Interviewer: What is the target, and where does the binder sit?

Designer: The target is an endosialidase from Eubacteriales, possibly a single domain of it. The site is a surface of strands and their adjoining loops, and the binder is a helical miniprotein of 83 residues. All structures and binding outcomes here are computed predictions, presumably reasonable but not measured.

Interviewer: The target sequence is: MAEQLIRANADGSISFGDYTLPEKSKLEDFPHAGDLYKVKTFGEITKLEKNGGFLYESVPGTSVENFVEKSDSTEFVVKGDKDAQITIGVAEDTEYDVYLDDEKTGTVASGLSGKLSLSVALSDKGSVNVRIVKK

The starting binder is: DEEQLEEARDKLSISLHRLRKSMTRPVSAADARRRVLKLFRKYGYEDSAGPILEDAVARAVIAAGGNPNRISMANFIDFVLQQ

This is the structural model for those sequences.
């Protein structure tokens, strides 16, 4: 169970994180599509780095399925048992439309940091499809 | 060391999210800044706080229609976390 902290999917996406872990677990240098990933995850936080750079963080911890970065969007399914705040690495100073379960919830700007933050109500549904699309 | 810095950053992030969740009413920018600065100090990030909080205040005031006395703490924390 814990050994599946990160895995490659048949469609070329990755899945990572396990919010059910009572203690922090990490895996470094996971190769995928020419990149190296690092995951750190448990009940309090889930983090993903790509090539040493920030890509994903949630508080509290989450499990993420089918995470994919496309040219103009980032998409994934996030799972958890508590409402979560998620921060995603994206292009700097760029506006994104945010879709939760295919419903547009708003537009958010990343600023100069290349990070974008959003809230997901996981305590109600346990699983939410997230899609952020560059304007 | 690098491991200790990563752990402090994680704890800061966790504490920021807790503060975000607990403060749902409008607040002044000064009060929001003070509360977040306390968390930065607690986890050893005071030296980097100035530029981060200055930018987050400016963005949160803009989001509040230019009213520095009634900003969203959630918006403020989101801008901090985007740094």

What does Asp10Tyr do in the binder's first helix?

Designer: Asp10 forms salt bridges with target Lys24, Lys40 and Lys47 and rests against Ile45. The modelled interface deteriorates sharply, and the mutant cannot be placed reliably. A bulky, neutral ring probably suits this lysine cluster poorly.

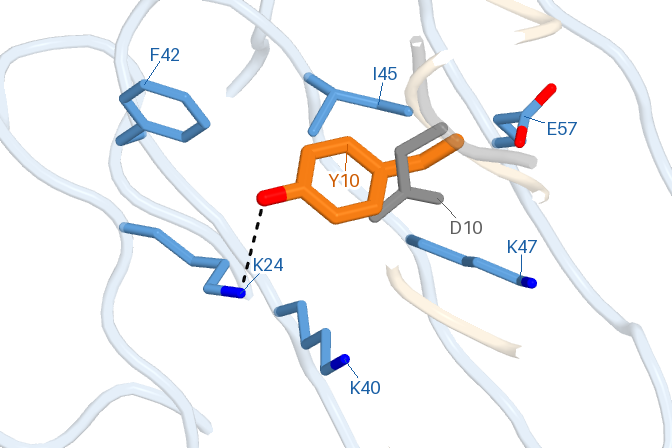
Asp10Tyr, with the old side chain gray, the new one orange and target residues, including Lys24, Lys40 and Lys47, blue. Only one of the repeated predictions is pictured each time, with dashes for its possible hydrogen bonds; only those that persist from model to model count as bonds in the text.

Interviewer: And Glu7Asp, a turn away?

Designer: Glu7 pairs with target Lys24. Predicted affinity is essentially unchanged. The shorter acid keeps that salt bridge, so either length seems to serve. The parent sequence, our best so far, stays as it is.

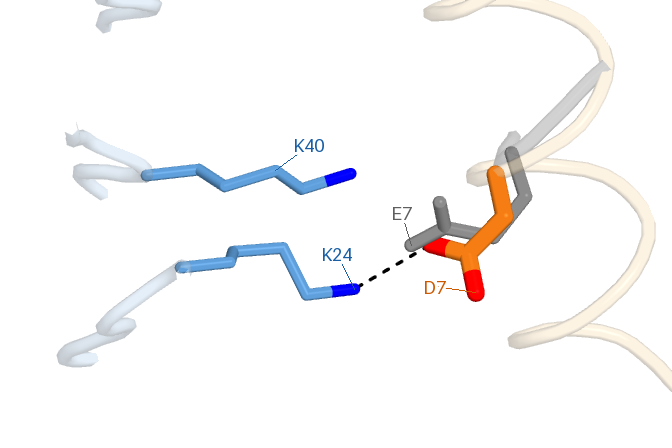
Glu7Asp beside target Lys24 and Lys40.

Interviewer: What about Asp10Asn?

Designer: This again replaces the aspartate among the target's lysines. Predicted affinity is far lower, with no dependable binding arrangement. Asparagine is about the same size but neutral, which suggests the charge itself matters.

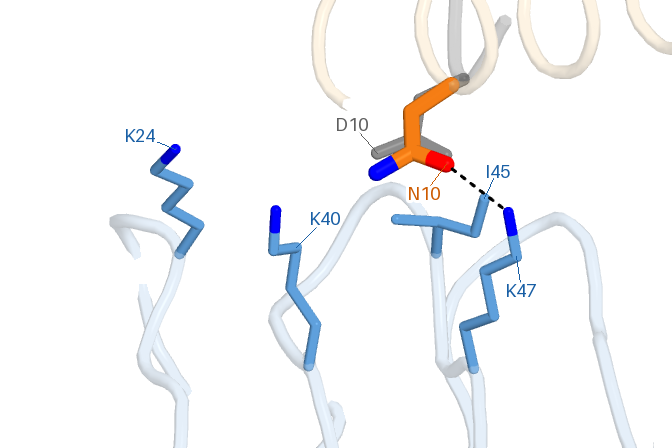
Asp10Asn among target Lys24, Lys40, Ile45 and Lys47.

Interviewer: How does Arg59His fare in the third helix?

Designer: Arg59 only grazes the target loop from Ala109 to Gly111. The substitution is computed to be favorable and enters the parent sequence. Histidine makes no lasting target contact, so the contacts leave this gain unexplained.

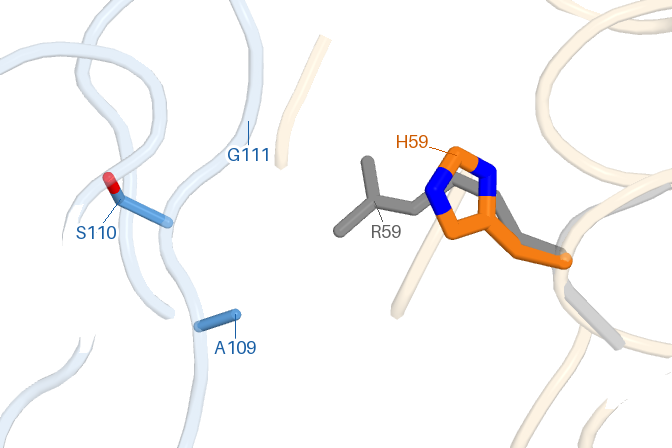
Arg59His near target Ala109, Ser110 and Gly111.

Interviewer: What happens with Arg9Lys + Ile14Lys + Gln82Tyr?

Designer: Arg9 lies near the like-charged target Lys115, and Ile14 leans on target Val59. Gln82, in the fourth helix, hydrogen-bonds to the target backbone at Ala109 and Ser117 and lies along Lys115 to Ser117. The modelled interaction gets much weaker, and the binder's placement becomes uncertain. A charge beside valine or the loss of glutamine's hydrogen bonds could be responsible, but the effects cannot be separated.

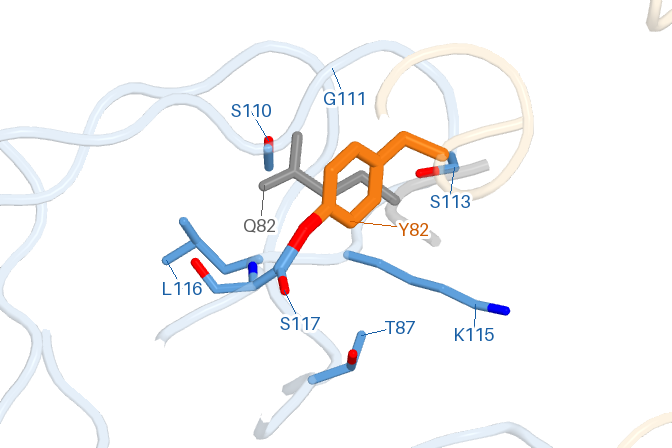
Gln82Tyr with target residues including Lys115, Leu116 and Ser117.

Interviewer: And Leu81Lys, in the fourth helix?

Designer: Leu81 brushes target Gln85, Thr87, Lys115 and Ser117. The modelled interface improves, and the lysine is carried forward. It keeps those light contacts and also reaches target Glu57 and Val59. Attraction to the glutamate is a plausible reason.

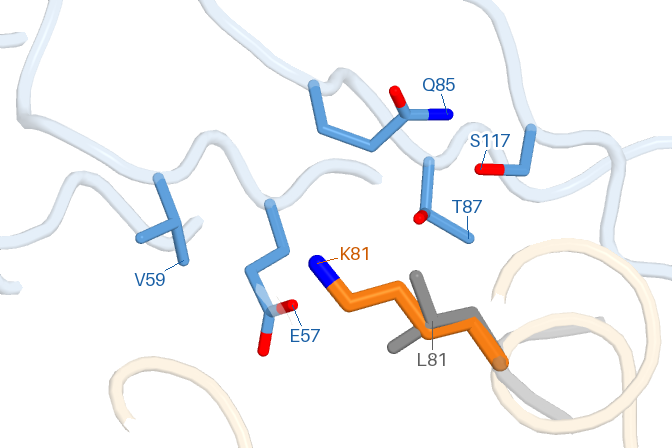
Leu81Lys near target Glu57, Val59, Gln85, Thr87 and Ser117.

Interviewer: What does Gln83Asn do at the binder's tail?

Designer: The backbone of Gln83 hydrogen-bonds to target Ser113. Predicted affinity is lower for this mutant. Asparagine merely skims target Gly111, Leu112 and Ser113, so in this setting the lost hydrogen bond may be the cost.

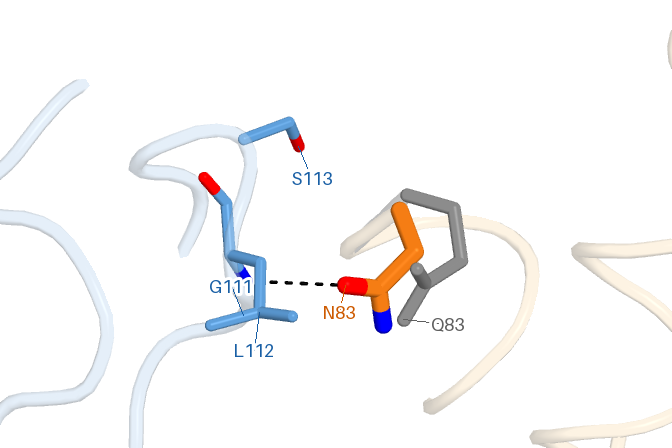
Gln83Asn beside target Gly111, Leu112 and Ser113.

Interviewer: Back in the first helix, what about Glu6Tyr?

Designer: Glu6 makes salt bridges with target Lys38 and Lys40. The change is computed to be strongly unfavorable. Tyrosine has only glancing contact with those lysines and target Glu49, and presumably cannot make up for the lost charge pairing.

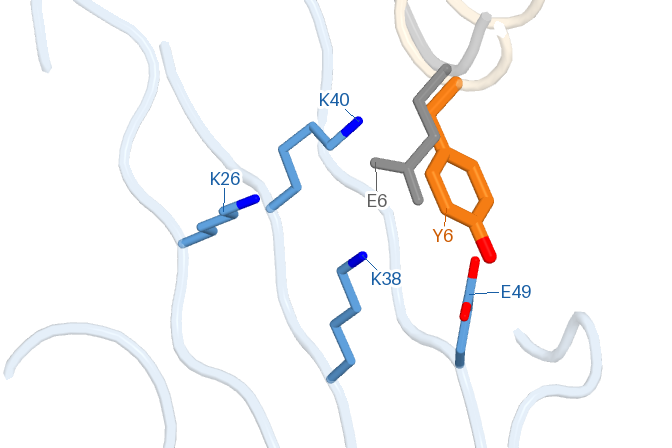
Glu6Tyr with target Lys26, Lys38, Lys40 and Glu49.

Interviewer: How about Ser13Thr + Ile14Leu + Asp78Glu?

Designer: Ser13 hydrogen-bonds to target Glu57, Ile14 sits against target Glu44 and Val59, and Asp78, in the fourth helix, hydrogen-bonds to target Gln85. The modelled interface deteriorates greatly. Leu14 keeps the same partners, but Thr13 loses its hydrogen bond, Glu78 switches to target Ser119, and binder Arg20 loses its bond to Gln85. This polar network seems to need precise geometry, though no single substitution can be blamed.

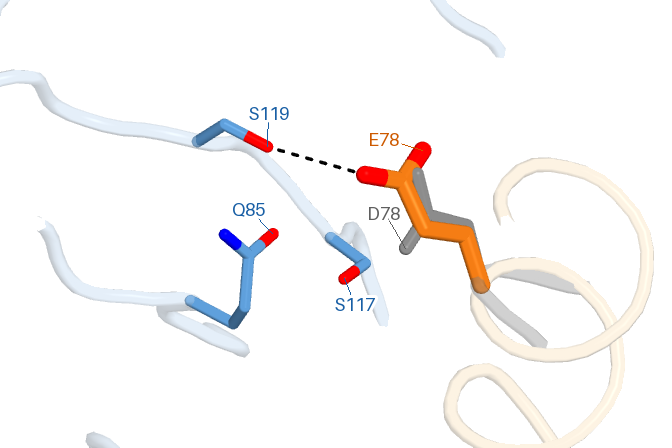
Asp78Glu near target Gln85, Ser117 and Ser119.

Interviewer: And Arg20Lys, further along the first helix?

Designer: Arg20 hydrogen-bonds to target Gln85 and Ser119 and also lies against Gln85. The modelled interaction gets weaker. Lysine keeps the hydrogen bonds, and binder Lys21 gains a salt bridge with target Asp83, but the packing is gone. Arginine's broad, flat tip probably fits better.

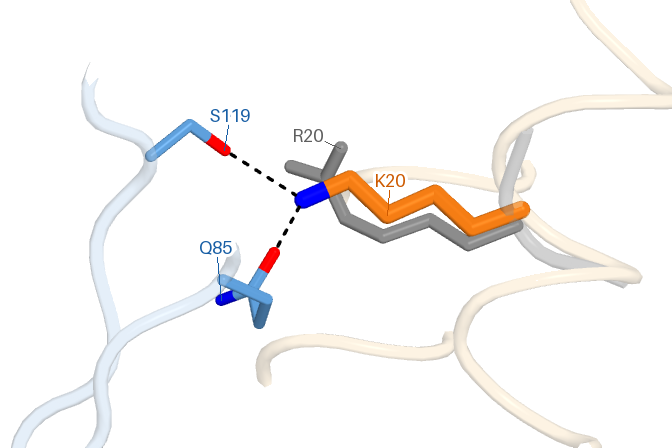
Arg20Lys beside target Gln85 and Ser119.

Interviewer: What comes of Ile14Tyr?

Designer: Ile14 nestles against target Glu44 and Val59. With tyrosine, predicted affinity is lower. The ring has the same partners, and binder His17 even gains a hydrogen bond to the Val59 backbone, so the contacts offer no clear reason.

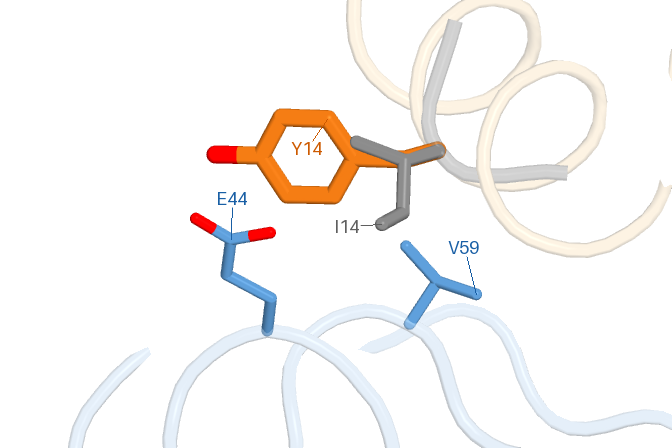
Ile14Tyr with target Glu44 and Val59.

Interviewer: And Arg9Phe?

Designer: In the current parent sequence, Arg9 just reaches target Lys47. The substitution is computed to be unfavorable. Phenylalanine only brushes target Lys47 and Glu57, and may find little to bury itself against on this charged surface.

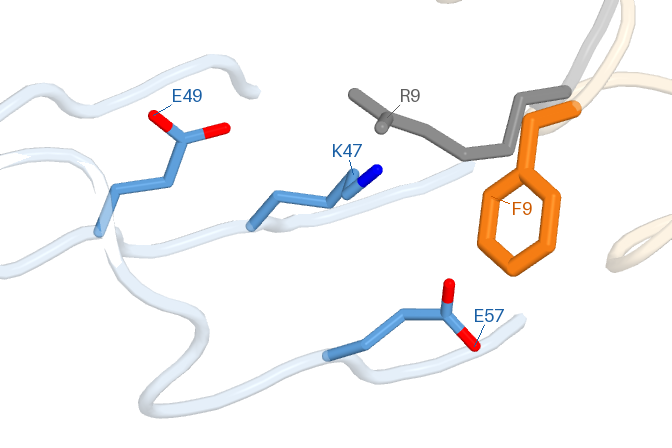
Arg9Phe near target Lys47, Glu49 and Glu57.

Interviewer: What does Glu3Met + Glu6Gln + Lys81Arg give?

Designer: Glu3 pairs with target Lys26 and Glu6 with target Lys38 and Lys40, while Lys81 lightly contacts the strands around target Glu57 and Gln85. Predicted affinity is much lower, and no trustworthy arrangement emerges. Removing acids that face lysines is the likely cause, consistent with Glu6Tyr, although the arginine could contribute.

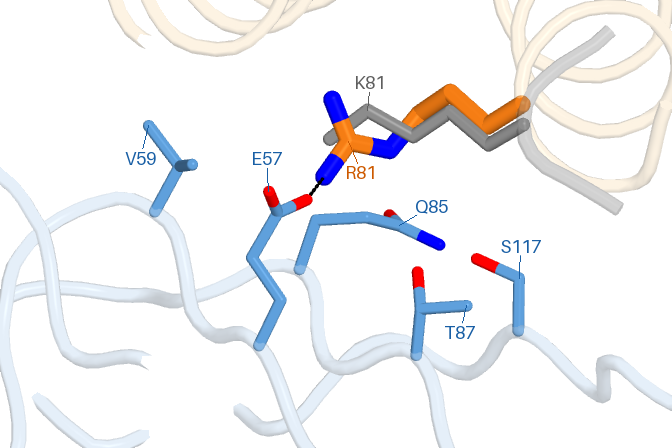
Lys81Arg with target Glu57, Val59, Gln85, Thr87 and Ser117.

Interviewer: What about His17Tyr, in the first helix?

Designer: His17 rests on target Val59. The modelled interface improves greatly, and Tyr17 joins the parent sequence. It spreads across target Val59, Pro60 and Gln85 and hydrogen-bonds to the backbone of target Asp83. The larger ring probably covers this patch more fully while bringing its hydroxyl within reach of the backbone.

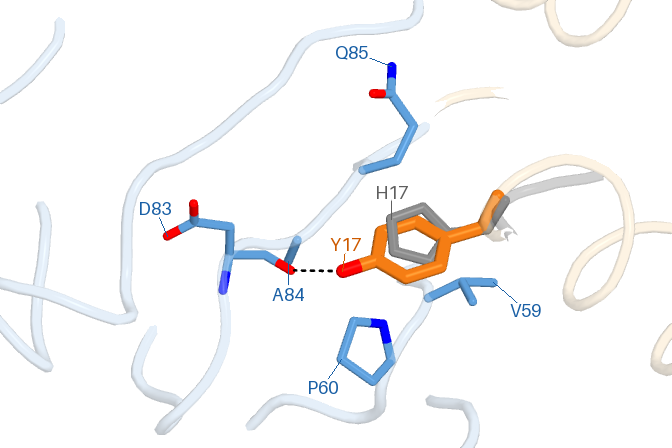
His17Tyr among target Val59, Pro60, Asp83, Ala84 and Gln85.

Interviewer: And Tyr45Leu + His59Arg + Gln83Asn?

Designer: Binder Tyr45 and His59, both in the third helix, have no persistent target contact, and the Gln83 backbone bonds to target Ser113. The modelled interaction gets stronger, so all three are kept. Arg59 hydrogen-bonds to the backbone of target Ala109. Asn83 retains the Ser113 bond, lies against target Leu112 and bonds to its backbone. Binder Asp55 also settles against Leu112, and Gln82 gains a backbone-to-backbone bond with Ser113.

Earlier, Asn83 alone was computed to be unfavorable and histidine was preferred to arginine at binder position 59. Their effects therefore seem to depend on the surrounding sequence, and no one substitution earns the credit.

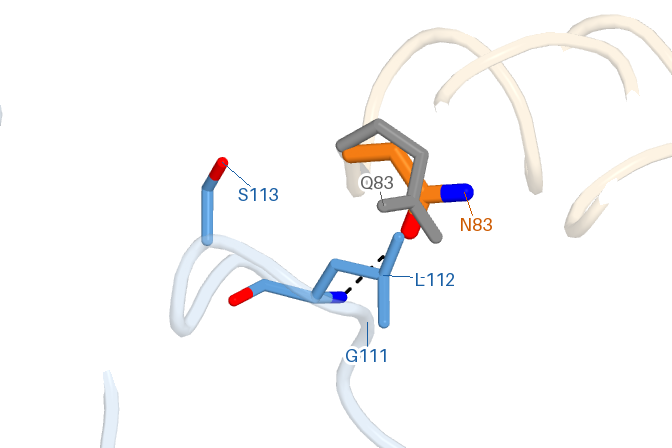
Gln83Asn with target Gly111, Leu112 and Ser113.

Interviewer: How does Arg59Phe compare?

Designer: Arg59 now bonds to the backbone of target Ala109. The modelled interface deteriorates. Phenylalanine finds no stable partner, and binder Asp55 and Asn83 lose their packing against target Leu112. Arginine may help hold this loop in the present sequence, although the histidine mutant shows it is not always preferred.

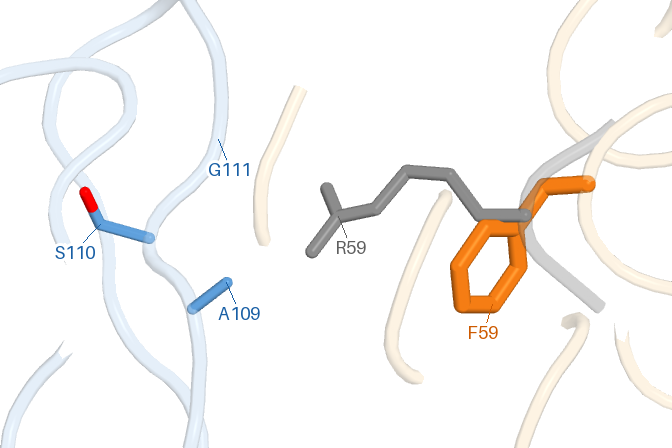
Arg59Phe near target Ala109, Ser110 and Gly111.

Interviewer: What happens with Glu7Met + Tyr17Asn + Pro51Ile?

Designer: Glu7 pairs with target Lys24, Tyr17 covers the patch around target Val59, and Pro51, in the third helix, grazes target Leu112. The combination is computed to be unfavorable. Met7 loses the salt bridge, Asn17 keeps only Val59, and Ile51 still just skims Leu112. Binder Asp78 also loses its bond to target Gln85, and Lys81 loses a salt bridge it makes with target Glu57 in the parent sequence. The missing ring and charge are plausible causes, but neither is isolated.

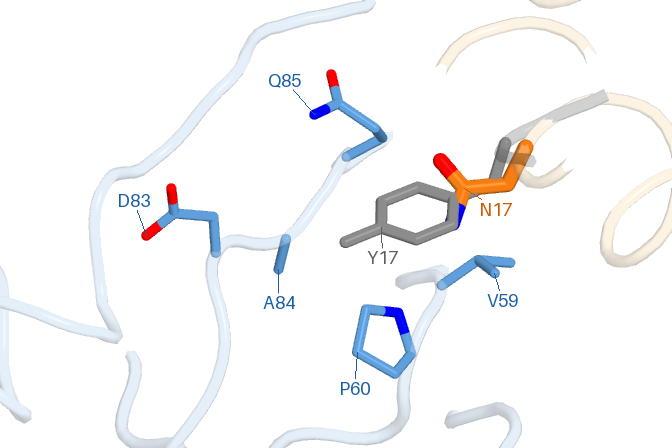
Tyr17Asn among target Val59, Pro60, Asp83, Ala84 and Gln85.

Interviewer: Which design ranks highest overall?

Designer: The one carrying His17Tyr + Tyr45Leu + Leu81Lys + Gln83Asn, with binder position 59 back at arginine. Its predicted affinity is far higher than that of the start, and its interface is modelled with confidence.

Its sequence is: DEEQLEEARDKLSISLYRLRKSMTRPVSAADARRRVLKLFRKYGLEDSAGPILEDAVARAVIAAGGNPNRISMANFIDFVKQN

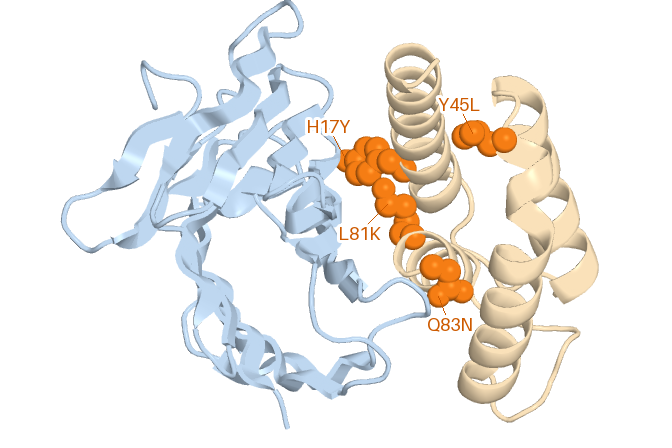
The whole final complex, with the target pale blue, the binder pale orange and side chains that differ from the start as orange spheres.

Interviewer: So what does this target want from a binder?

Designer: The predictions favor a first helix that presents acids to the target's lysines, above all Glu6 and Asp10, with either acid at position 7. Further along, they favor Tyr17 over target Val59 and Pro60, and Arg20 against target Gln85 and Ser119.

They also favor keeping the binder's short polar Ser13 and Asp78, and Gln82 along the target backbone, though that evidence comes from combined substitutions. Lys81 suits target Glu57. Binder Asp55, Arg59 and Asn83 engage the target loop from Ala109 to Ser113, and are best judged together in their sequence context.

The predictions argue against neutralizing binder positions 6 or 10, swapping Arg20 for lysine, or adding rings indiscriminately. Tyrosine at 14 and phenylalanine at 9 or 59 all lower predicted affinity, whereas the favored ring at 17 finds both a surface to cover and a hydrogen-bond partner.